The target was a PTS EIIA type-2 domain-containing protein from Bacillota, or possibly one domain of it: MELQNLITNDTILIGLNVSNKEECLYKLVESLYKAGFVFDKKEYFDAVLSREKSGTTGIGFGFAIPHGKSKGVQKVGLAFARLDKPVDWQSLDGKPVEAVFMIAVPEESAGNEHLKILSELARKLMDDKFRNEVLSASSASQVVEILGKL

The starting design was a minibinder of 71 residues: SSPLAKRRARRRGRRRQRDYRRTVAALKRFALIDYELDGKITEADYQEFVRGVEDEMERDFRKIDAEVAAV

A model of the two together, with the target as the first chain:
């Protein structure tokens, strides 16, 4: 699983200005739609919201990994946003979120596919160097490059 | 290095491990919720995920301990 193959410059939003979690989620869904990973925005957005209601995706360290499996997803995709202002995500560590990775998965995907993506992304997020690099990246191309590192 | 530097390194190491444990707990919670909601995720898939994140944590704790010991 190579994360850099799941994301494009069009799904990387550096300096996103949003007021709350739902606004952030919608902007990320919109980016995945415009890039062709999602073909039904409402169907996918509703799935992401439903998953968030079942439990926060705020993983800690100022990061969140919202996700959803949906009929509205054309192919597996990844989006990233770095937020201009931290947003409350009710994270386990009590910290607001500064950066977000969104995982989109088609409904027909194998049951373990998003767990594989989650595992690889979590491995990177545990690394202080990786977190610092994505928080300080100045372009979408830099984010793609950082994701492609081991 | 000085006794103060060693004490500071141990304190930082404990904080890093505490934060790491909290994050692993969050990941396990995410996977449990996903497993309960998604009929295509098997119990074996879920248990493999849990084992994987725990194994990675143990490996990284050994790195942290080594860094502290080297101060």
């Amino acid at each position: 699983m190579e994360l850099q193959n799941l994301i494009t410059n069009d799904t990387i939003l550096i300096g996103l200005n949003v007021s709350n979690k739902e606004e952030c989620l919608y902007k990320l869904v919109e980016s995945l739609y415009k890039a062709g990973f999602v073909f039904d925005k409402k169907e996918y957005f509703d799935a992401v919201l439903s998953r968030e209601k079942s439990g926060t995706t705020g993983i800690g360290f100022g990061f969140a990994i919202p996700h959803g499996k949906s009929k509205g997803v054309q192919k597996v995709g990844l989006a990233f946003a770095r937020l201009d202002k931290p947003v409350d995500w009710q994270s386990l560590d009590g910290k607001p979120v500064e950066a977000v990775f969104m995982i989109a998965v088609p409904e027909e995907s194998a049951g373990n596919e998003h767990l594989k993506i989650l595992s690889e992304l979590a491995r990177k997020l545990m690394d202080d160097k990786f977190r610092n690099e994505v928080l300080s990246a100045s372009s979408a191309s830099q984010v793609v490059e950082i994701l492609g590192k081991l | 290095s000085s006794p103060l530097a060693k004490r500071r390194a141990r304190r930082r190491g404990r904080r890093r491990q505490r934060d790491y444990r909290r994050t692993v707990a969050a990941l396990k919670r995410f996977a449990l919720i996903d497993y309960e909601l998604d009929g295509k995720i098997t119990e074996a898939d879920y248990q493999e995920f849990v084992r994987g994140v725990e194994d990675e944590m143990e490996r990284d704790f050994r790195k942290i301990d080594a860094e502290v010991a080297a101060v």

Nothing here was measured in the laboratory: the structures and the effects on binding were all computed.

The binder met the site with two helices and the loop between them. On its first helix, Thr23, Leu27 and Phe30 gathered around the target's Ile59, while Asp19 and Tyr20 lay against the target's Phe61 and Met126, respectively. Binder Asp34 formed a salt bridge with target Arg51 and hydrogen bonds to His67 and His114, and in the binder's loop, Asp38 paired with target Lys69. From the second helix, Phe49 rested on the target's Leu115, Leu118 and Ser119.

## Variant 1: A25G

The mutation A25G was predicted to leave the complex about as stable as with the starting design. Binder position 25, on the first helix, had no lasting contact with the target as either alanine or glycine. Glycine usually makes a helix more flexible, but no clear penalty appeared here.

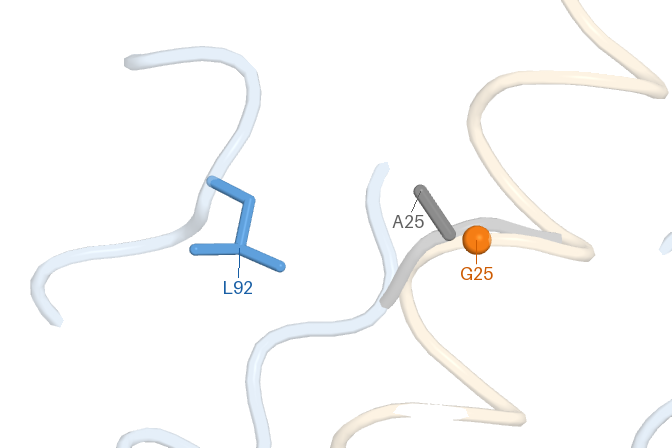
A25G near target Leu92, with the old side chain in gray, the new one in orange and the target in blue. Throughout, dashed lines are the polar contacts of just the one model drawn; the text follows the consensus of the predictions, so the two can differ.

## Variant 2: A25M

A25M, at the same position, made no appreciable difference to predicted stability. Methionine offered a long, flexible hydrophobic side chain, yet it found no steady partner on the target. Elsewhere, binder Phe30 picked up a contact with target Leu118, without evident benefit.

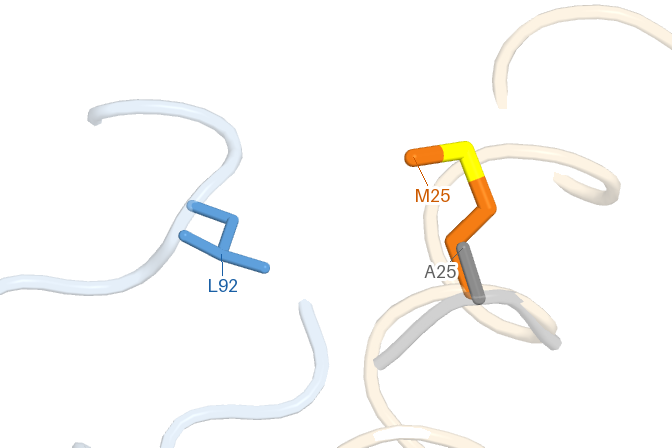
A25M shown with the target's Leu92.

## Variant 3: D19G

With D19G, the modelled complex was about as stable as before. Binder Asp19 had leaned against target Phe61, which glycine only grazed. Other contacts shifted in both directions: binder Tyr20 gained a hydrogen bond to the backbone of target Met126, while binder Thr23 lost touch with target Ile59 and Met126. These changes may have offset one another.

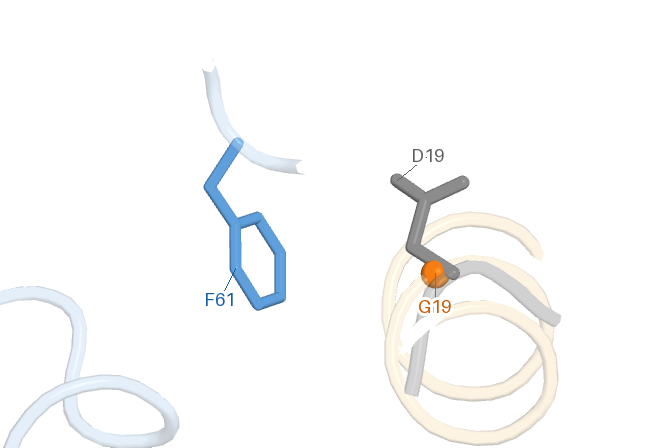
D19G beside the target's Phe61.

## Variant 4: A25L

A25L was predicted neither to stabilize nor to destabilize the complex. Leucine, like the original alanine, made no persistent contact with the target. With glycine, methionine and leucine all tolerated, binder position 25 appeared to lie outside the working interface, where extra hydrophobic surface had nothing to bury.

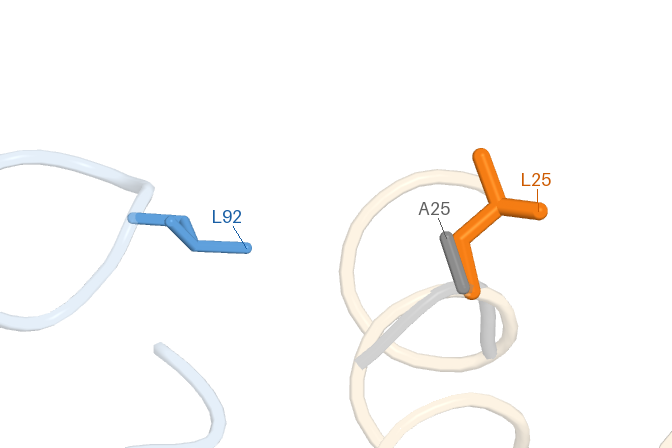
A25L with target Leu92 in view.

## Variant 5: A26Q+L27K

Together, A26Q+L27K were predicted to destabilize the complex greatly. On the binder's first helix, Gln26 pressed against target Ile59 and Leu92, which alanine had only brushed. Binder Lys27 kept leucine's contact with target Ala122 but traded Ile59 for Met126. Placing a charge among nonpolar residues is costly and could explain the result, although the glutamine's share could not be separated.

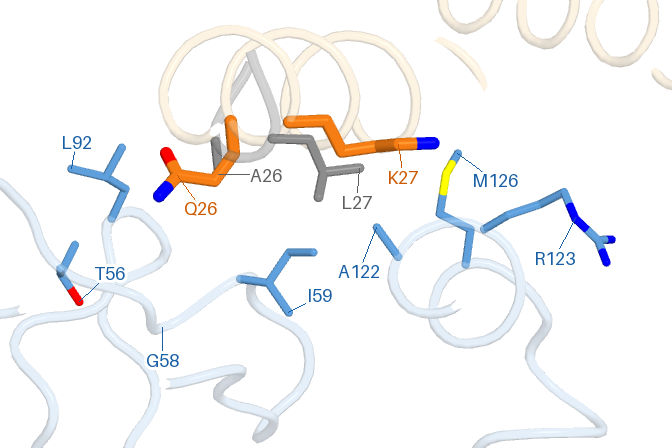
A26Q+L27K among target residues including Ile59, Leu92, Ala122 and Met126.

## Variant 6: D38Y

In the binder's loop, D38Y left predicted stability essentially unchanged. The salt bridge to target Lys69 disappeared, but tyrosine still lay against that lysine and also reached target His114. The aromatic ring may have made up in surface contact what was lost in charge pairing.

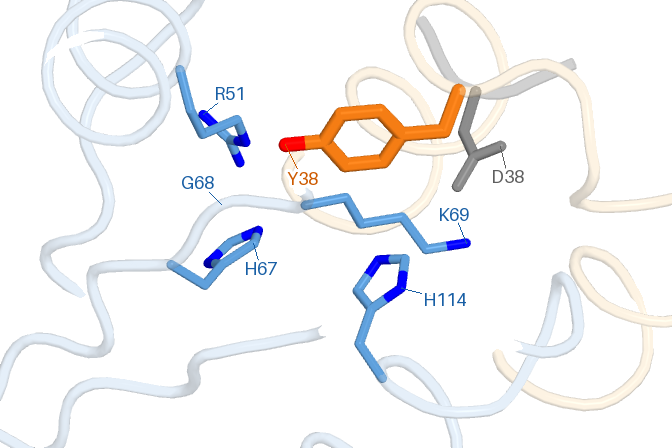
D38Y with the target's Lys69, His114 and nearby residues.

## Variant 7: L27F+D38E

The pair L27F+D38E was predicted to be roughly neutral. Binder Phe27 retained leucine's contacts with target Ile59 and Ala122 and added Ile65 and Leu118, while binder Glu38 preserved the salt bridge to target Lys69. The ring's wider reach brought no net gain in this pairing, perhaps because binder Thr23 lost its own contact with target Ile59.

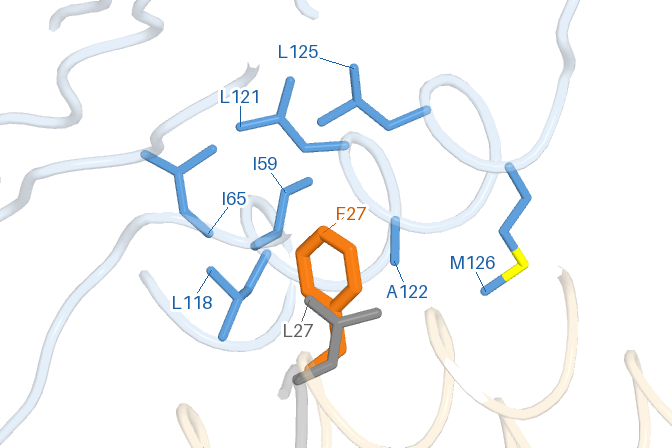
L27F among target residues including Ile59, Ile65, Leu118 and Ala122.

## Variant 8: D38T

D38T was predicted to destabilize the complex. Threonine lost both the salt bridge and the close contact with target Lys69, and merely skimmed target Ser54. New salt bridges elsewhere did not compensate. Since uncharged tyrosine had been tolerated here, the likely problem was that this short, branched side chain no longer engaged the lysine at all.

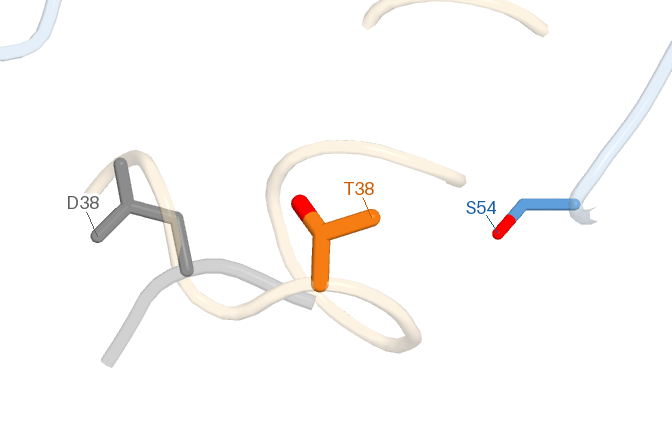
D38T near target Ser54, with the old binder superimposed on the new pose.

## Variant 9: D19S+F49Y

Combining D19S+F49Y destabilized the predicted complex, so the starting design remained the best so far. Binder Ser19 still touched target Phe61. On the second helix, Tyr49 kept target Leu118 and Ser119 but lost Leu115. Because position 19 had tolerated glycine, suspicion fell on the tyrosine, whose hydroxyl may suit a leucine-rich surface poorly, though it was not tested alone.

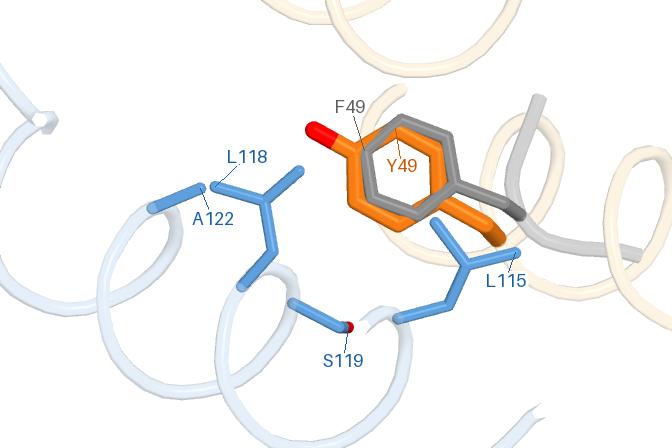
F49Y against the target's Leu115, Leu118, Ser119 and Ala122.

## Variant 10: L27A

L27A was predicted to stabilize the complex, and it was carried forward in the new best design so far. Leucine had sat against target Ile59 and Ala122, whereas alanine made only glancing contact. Around it, binder Ala26 settled onto target Ile59, binder Thr23 reached target Ala122, and binder Asp19 formed a salt bridge with target Arg131. A smaller side chain may have let the first helix seat itself better.

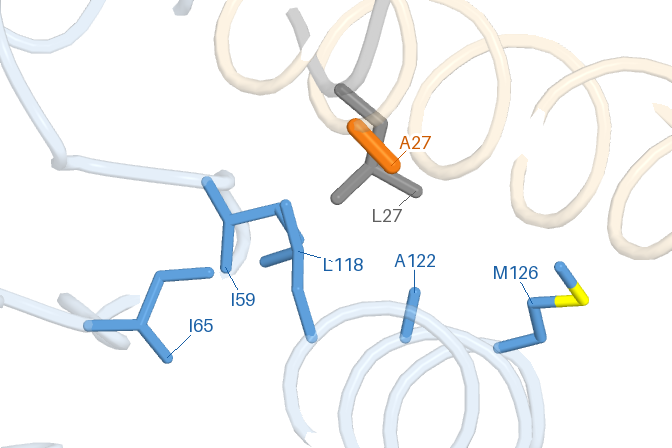
L27A facing the target's Ile59, Ile65, Leu118, Ala122 and Met126.

## Variant 11: D38A+V53E

Added to the L27A design, D38A+V53E strongly destabilized the modelled complex. Binder Ala38 gave up the salt bridge with target Lys69. On the second helix, Val53 had touched target Ser119, and glutamate instead hydrogen-bonded to it and paired with target Arg123. The loss at the lysine echoed D38T and plausibly contributed, but the glutamate may also have paid a price for shedding water.

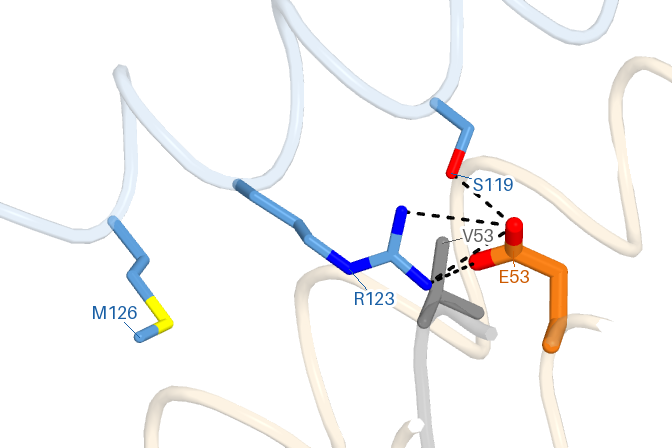
V53E with the target's Ser119, Arg123 and Met126.

## Variant 12: D19N

Predicted stability held about level with D19N. Asparagine, similar in shape to aspartate but uncharged, stayed against target Phe61 and lost the salt bridge to target Arg131. That bridge therefore seemed to contribute little, and was probably not the main reason L27A had helped.

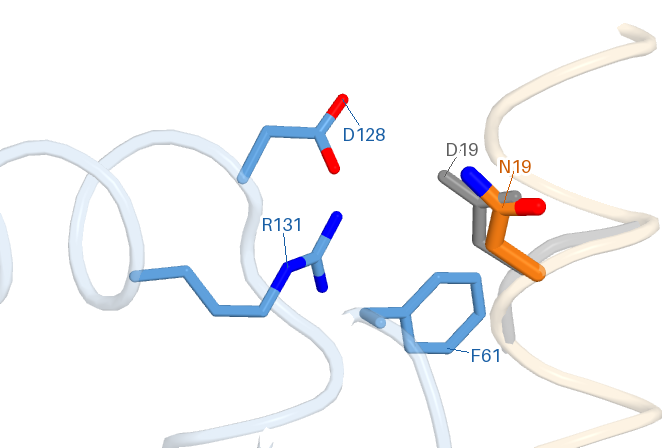
D19N alongside the target's Phe61, Asp128 and Arg131.

## Variant 13: V24Y+Y46S

A large destabilization was predicted for V24Y+Y46S. Binder position 24, on the first helix, contacted target Met126 both before and after, and position 46, on the second, remained at the fringe of target Leu115. These contacts did not explain so large an effect. Added bulk at one position or a missing ring at the other might have disturbed how the helices sat.

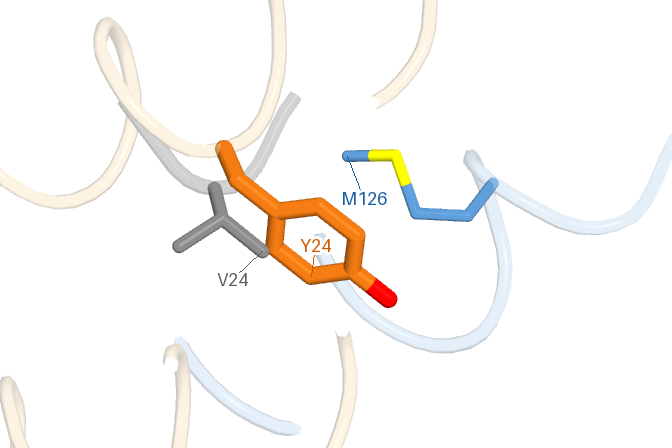
V24Y next to the target's Met126.

## Variant 14: D45W

D45W, on the binder's second helix, was predicted to destabilize the complex severely. Aspartate had rested against target Asn112, and tryptophan touched both that residue and Gly111. Meanwhile, binder Phe30 lost target Gly58, and binder Val53 lost target Ser119. The large ring may have fitted this small, polar patch poorly and nudged the binder out of position.

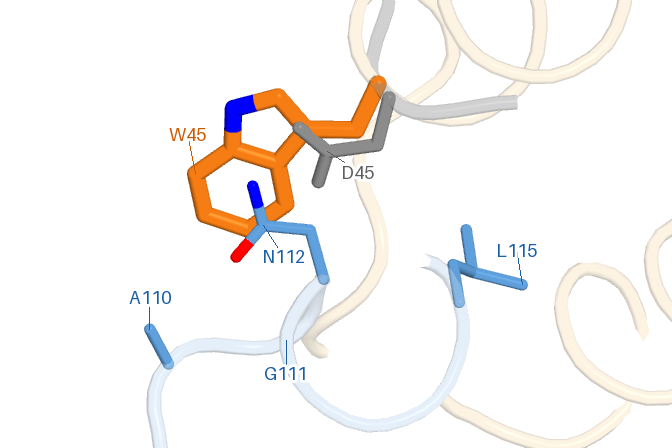
D45W by the target's Ala110, Gly111, Asn112 and Leu115.

## Variant 15: A27G

A27G destabilized the computed complex, and alanine was retained. Its light contacts with target Ile59, Leu118 and Ala122 vanished with glycine. The methyl group probably filled a little space while also supporting the binder's helix, so the benefit of shrinking this side chain stopped at alanine.

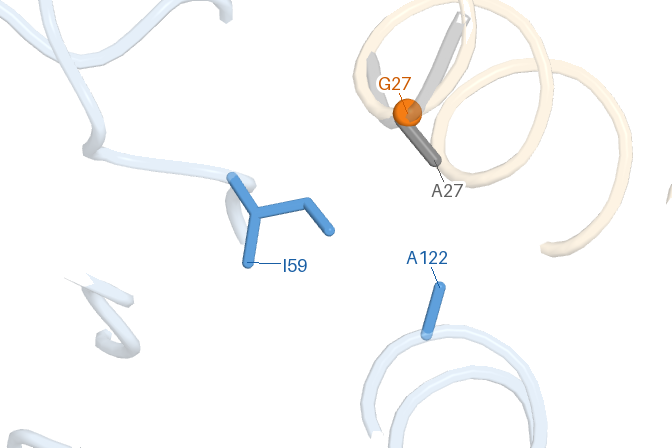
A27G opposite the target's Ile59 and Ala122.

## Variant 16: D34L

For D34L, the prediction was a sharply destabilized complex. Binder Asp34 had joined target Arg51 through a salt bridge and His67 and His114 through hydrogen bonds. With leucine, the binder could not be placed reliably, so no new contacts could be described. A hydrocarbon side chain can make none of those bonds, which suggested that the aspartate was a central polar anchor.

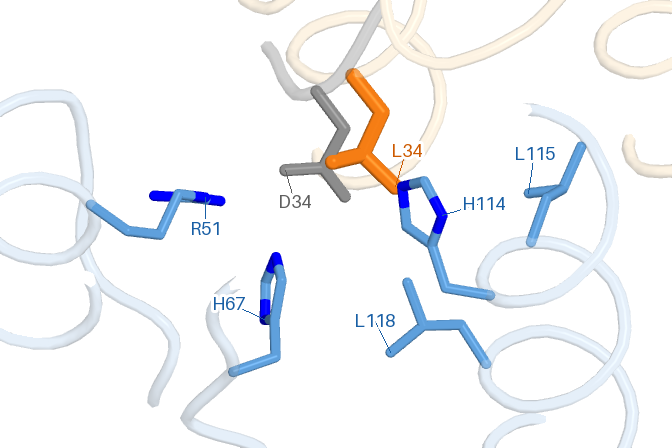
D34L with target residues including Arg51, His67 and His114.

## Variant 17: T23H+I33T

The first-helix mutations T23H+I33T were predicted to destabilize the complex. Binder His23 kept target Ile59 and Met126, lost Ala122, and added Phe61 and Leu125. Binder Thr33 met target Arg51 and Ser54, as isoleucine had. Histidine may have crowded a close-fitting region, or threonine may have buried less nonpolar surface; the pair left this unresolved.

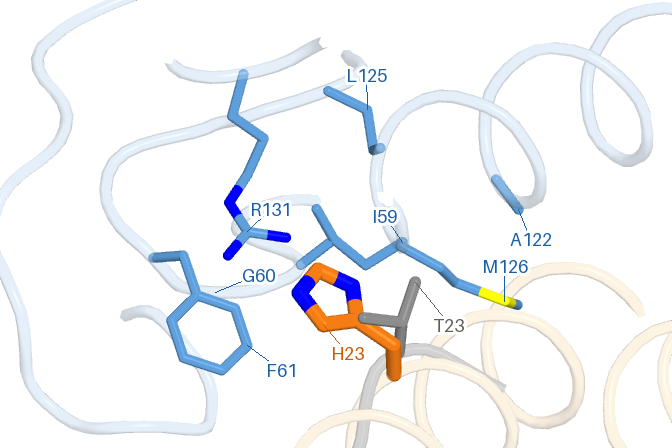
T23H amid target residues including Ile59, Phe61, Leu125 and Met126.

## Variant 18: R12D+D60Q

R12D+D60Q stabilized the predicted complex, and both mutations joined L27A in the best design so far. Binder position 12 had no sustained target contact before or after. On the second helix, Gln60 reached target Met126, where aspartate had found no partner. Binder Arg16 also gained a salt bridge with target Asp128. Removing a negative charge near the target's Asp127 and Asp128 may have helped, but neither mutation could be credited alone.

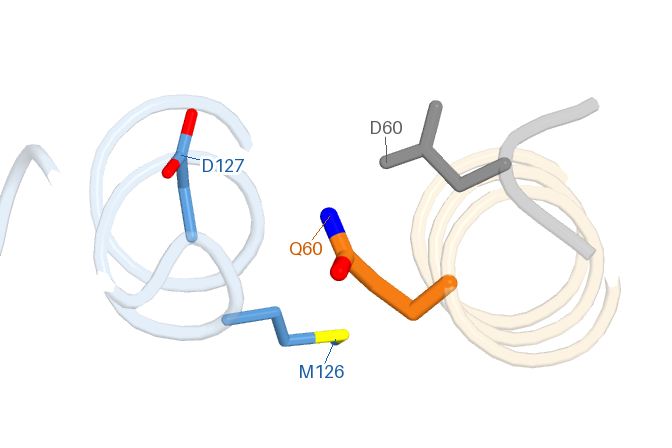
D60Q beside the target's Met126 and Asp127.

## Variant 19: Y20L

On that background, Y20L was predicted to stabilize the complex and was kept. Binder Tyr20 had contacted target Phe61 and Met126, with hydrogen bonds to the Met126 backbone and to Asp128. Leucine preserved the nonpolar contacts without those bonds, and binder Lys63 gained a salt bridge to target Asp127. Hydrophobic fit and leucine's preference for helices may have outweighed hydrogen bonds that had to compete with water.

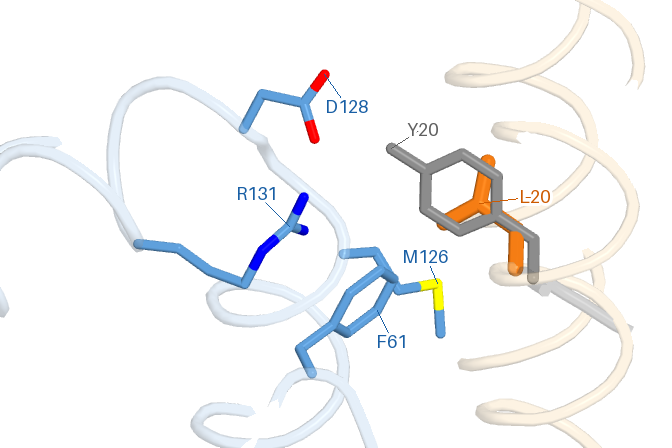
Y20L with the target's Phe61, Met126, Asp128 and Arg131.

## The resulting design

The best design overall carried R12D+Y20L+L27A+D60Q. It was predicted to form a far more stable complex than the starting design, with a confidently modelled interface.

Its sequence was: SSPLAKRRARRDGRRRQRDLRRTVAAAKRFALIDYELDGKITEADYQEFVRGVEDEMERQFRKIDAEVAAV

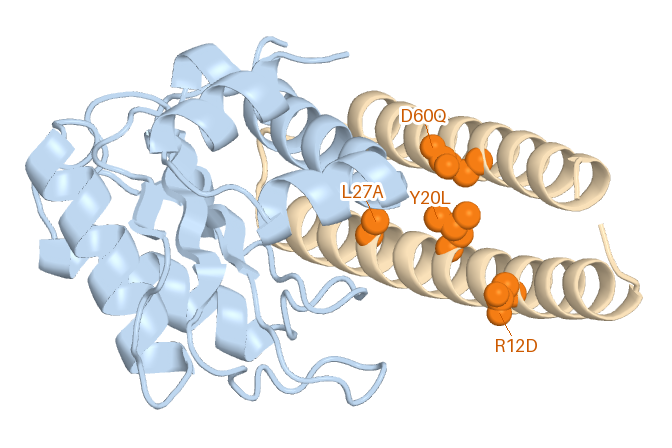
The whole final complex, with the target in pale blue, the binder in pale orange and the side chains that differ from the start as orange spheres.

## What this target wants from a binder

The predictions favored a polar anchor flanked by close hydrophobic contact. The anchor was binder Asp34, engaging the target's Arg51, His67 and His114. Nearby, binder position 38 did best with a side chain that engaged target Lys69, whether an acid or tyrosine. Binder Phe30 covered the target's loop from Thr56 to Ile59, and binder Ile41 and Phe49 met the helix around target Leu115, although positions 30 and 41 were never varied.

Around the target's Ile59, Phe61, Ala122 and Met126, the predictions favored fit over bulk: alanine at binder position 27 and leucine at 20, with Thr23 and Val24 retained. Binder Gln60, introduced together with Asp12, added contact with target Met126, while binder Arg16 and Lys63 paired with target Asp128 and Asp127. Binder positions 19 and 25 were forgiving.

The changes to avoid, by these predictions, were leucine in place of the anchor, a short uncharged residue at binder position 38, tryptophan at 45 and glycine at 27. Lysine at 27, rings at 23 or 24, and tyrosine at 49 were also suspect, though each was seen only alongside another mutation.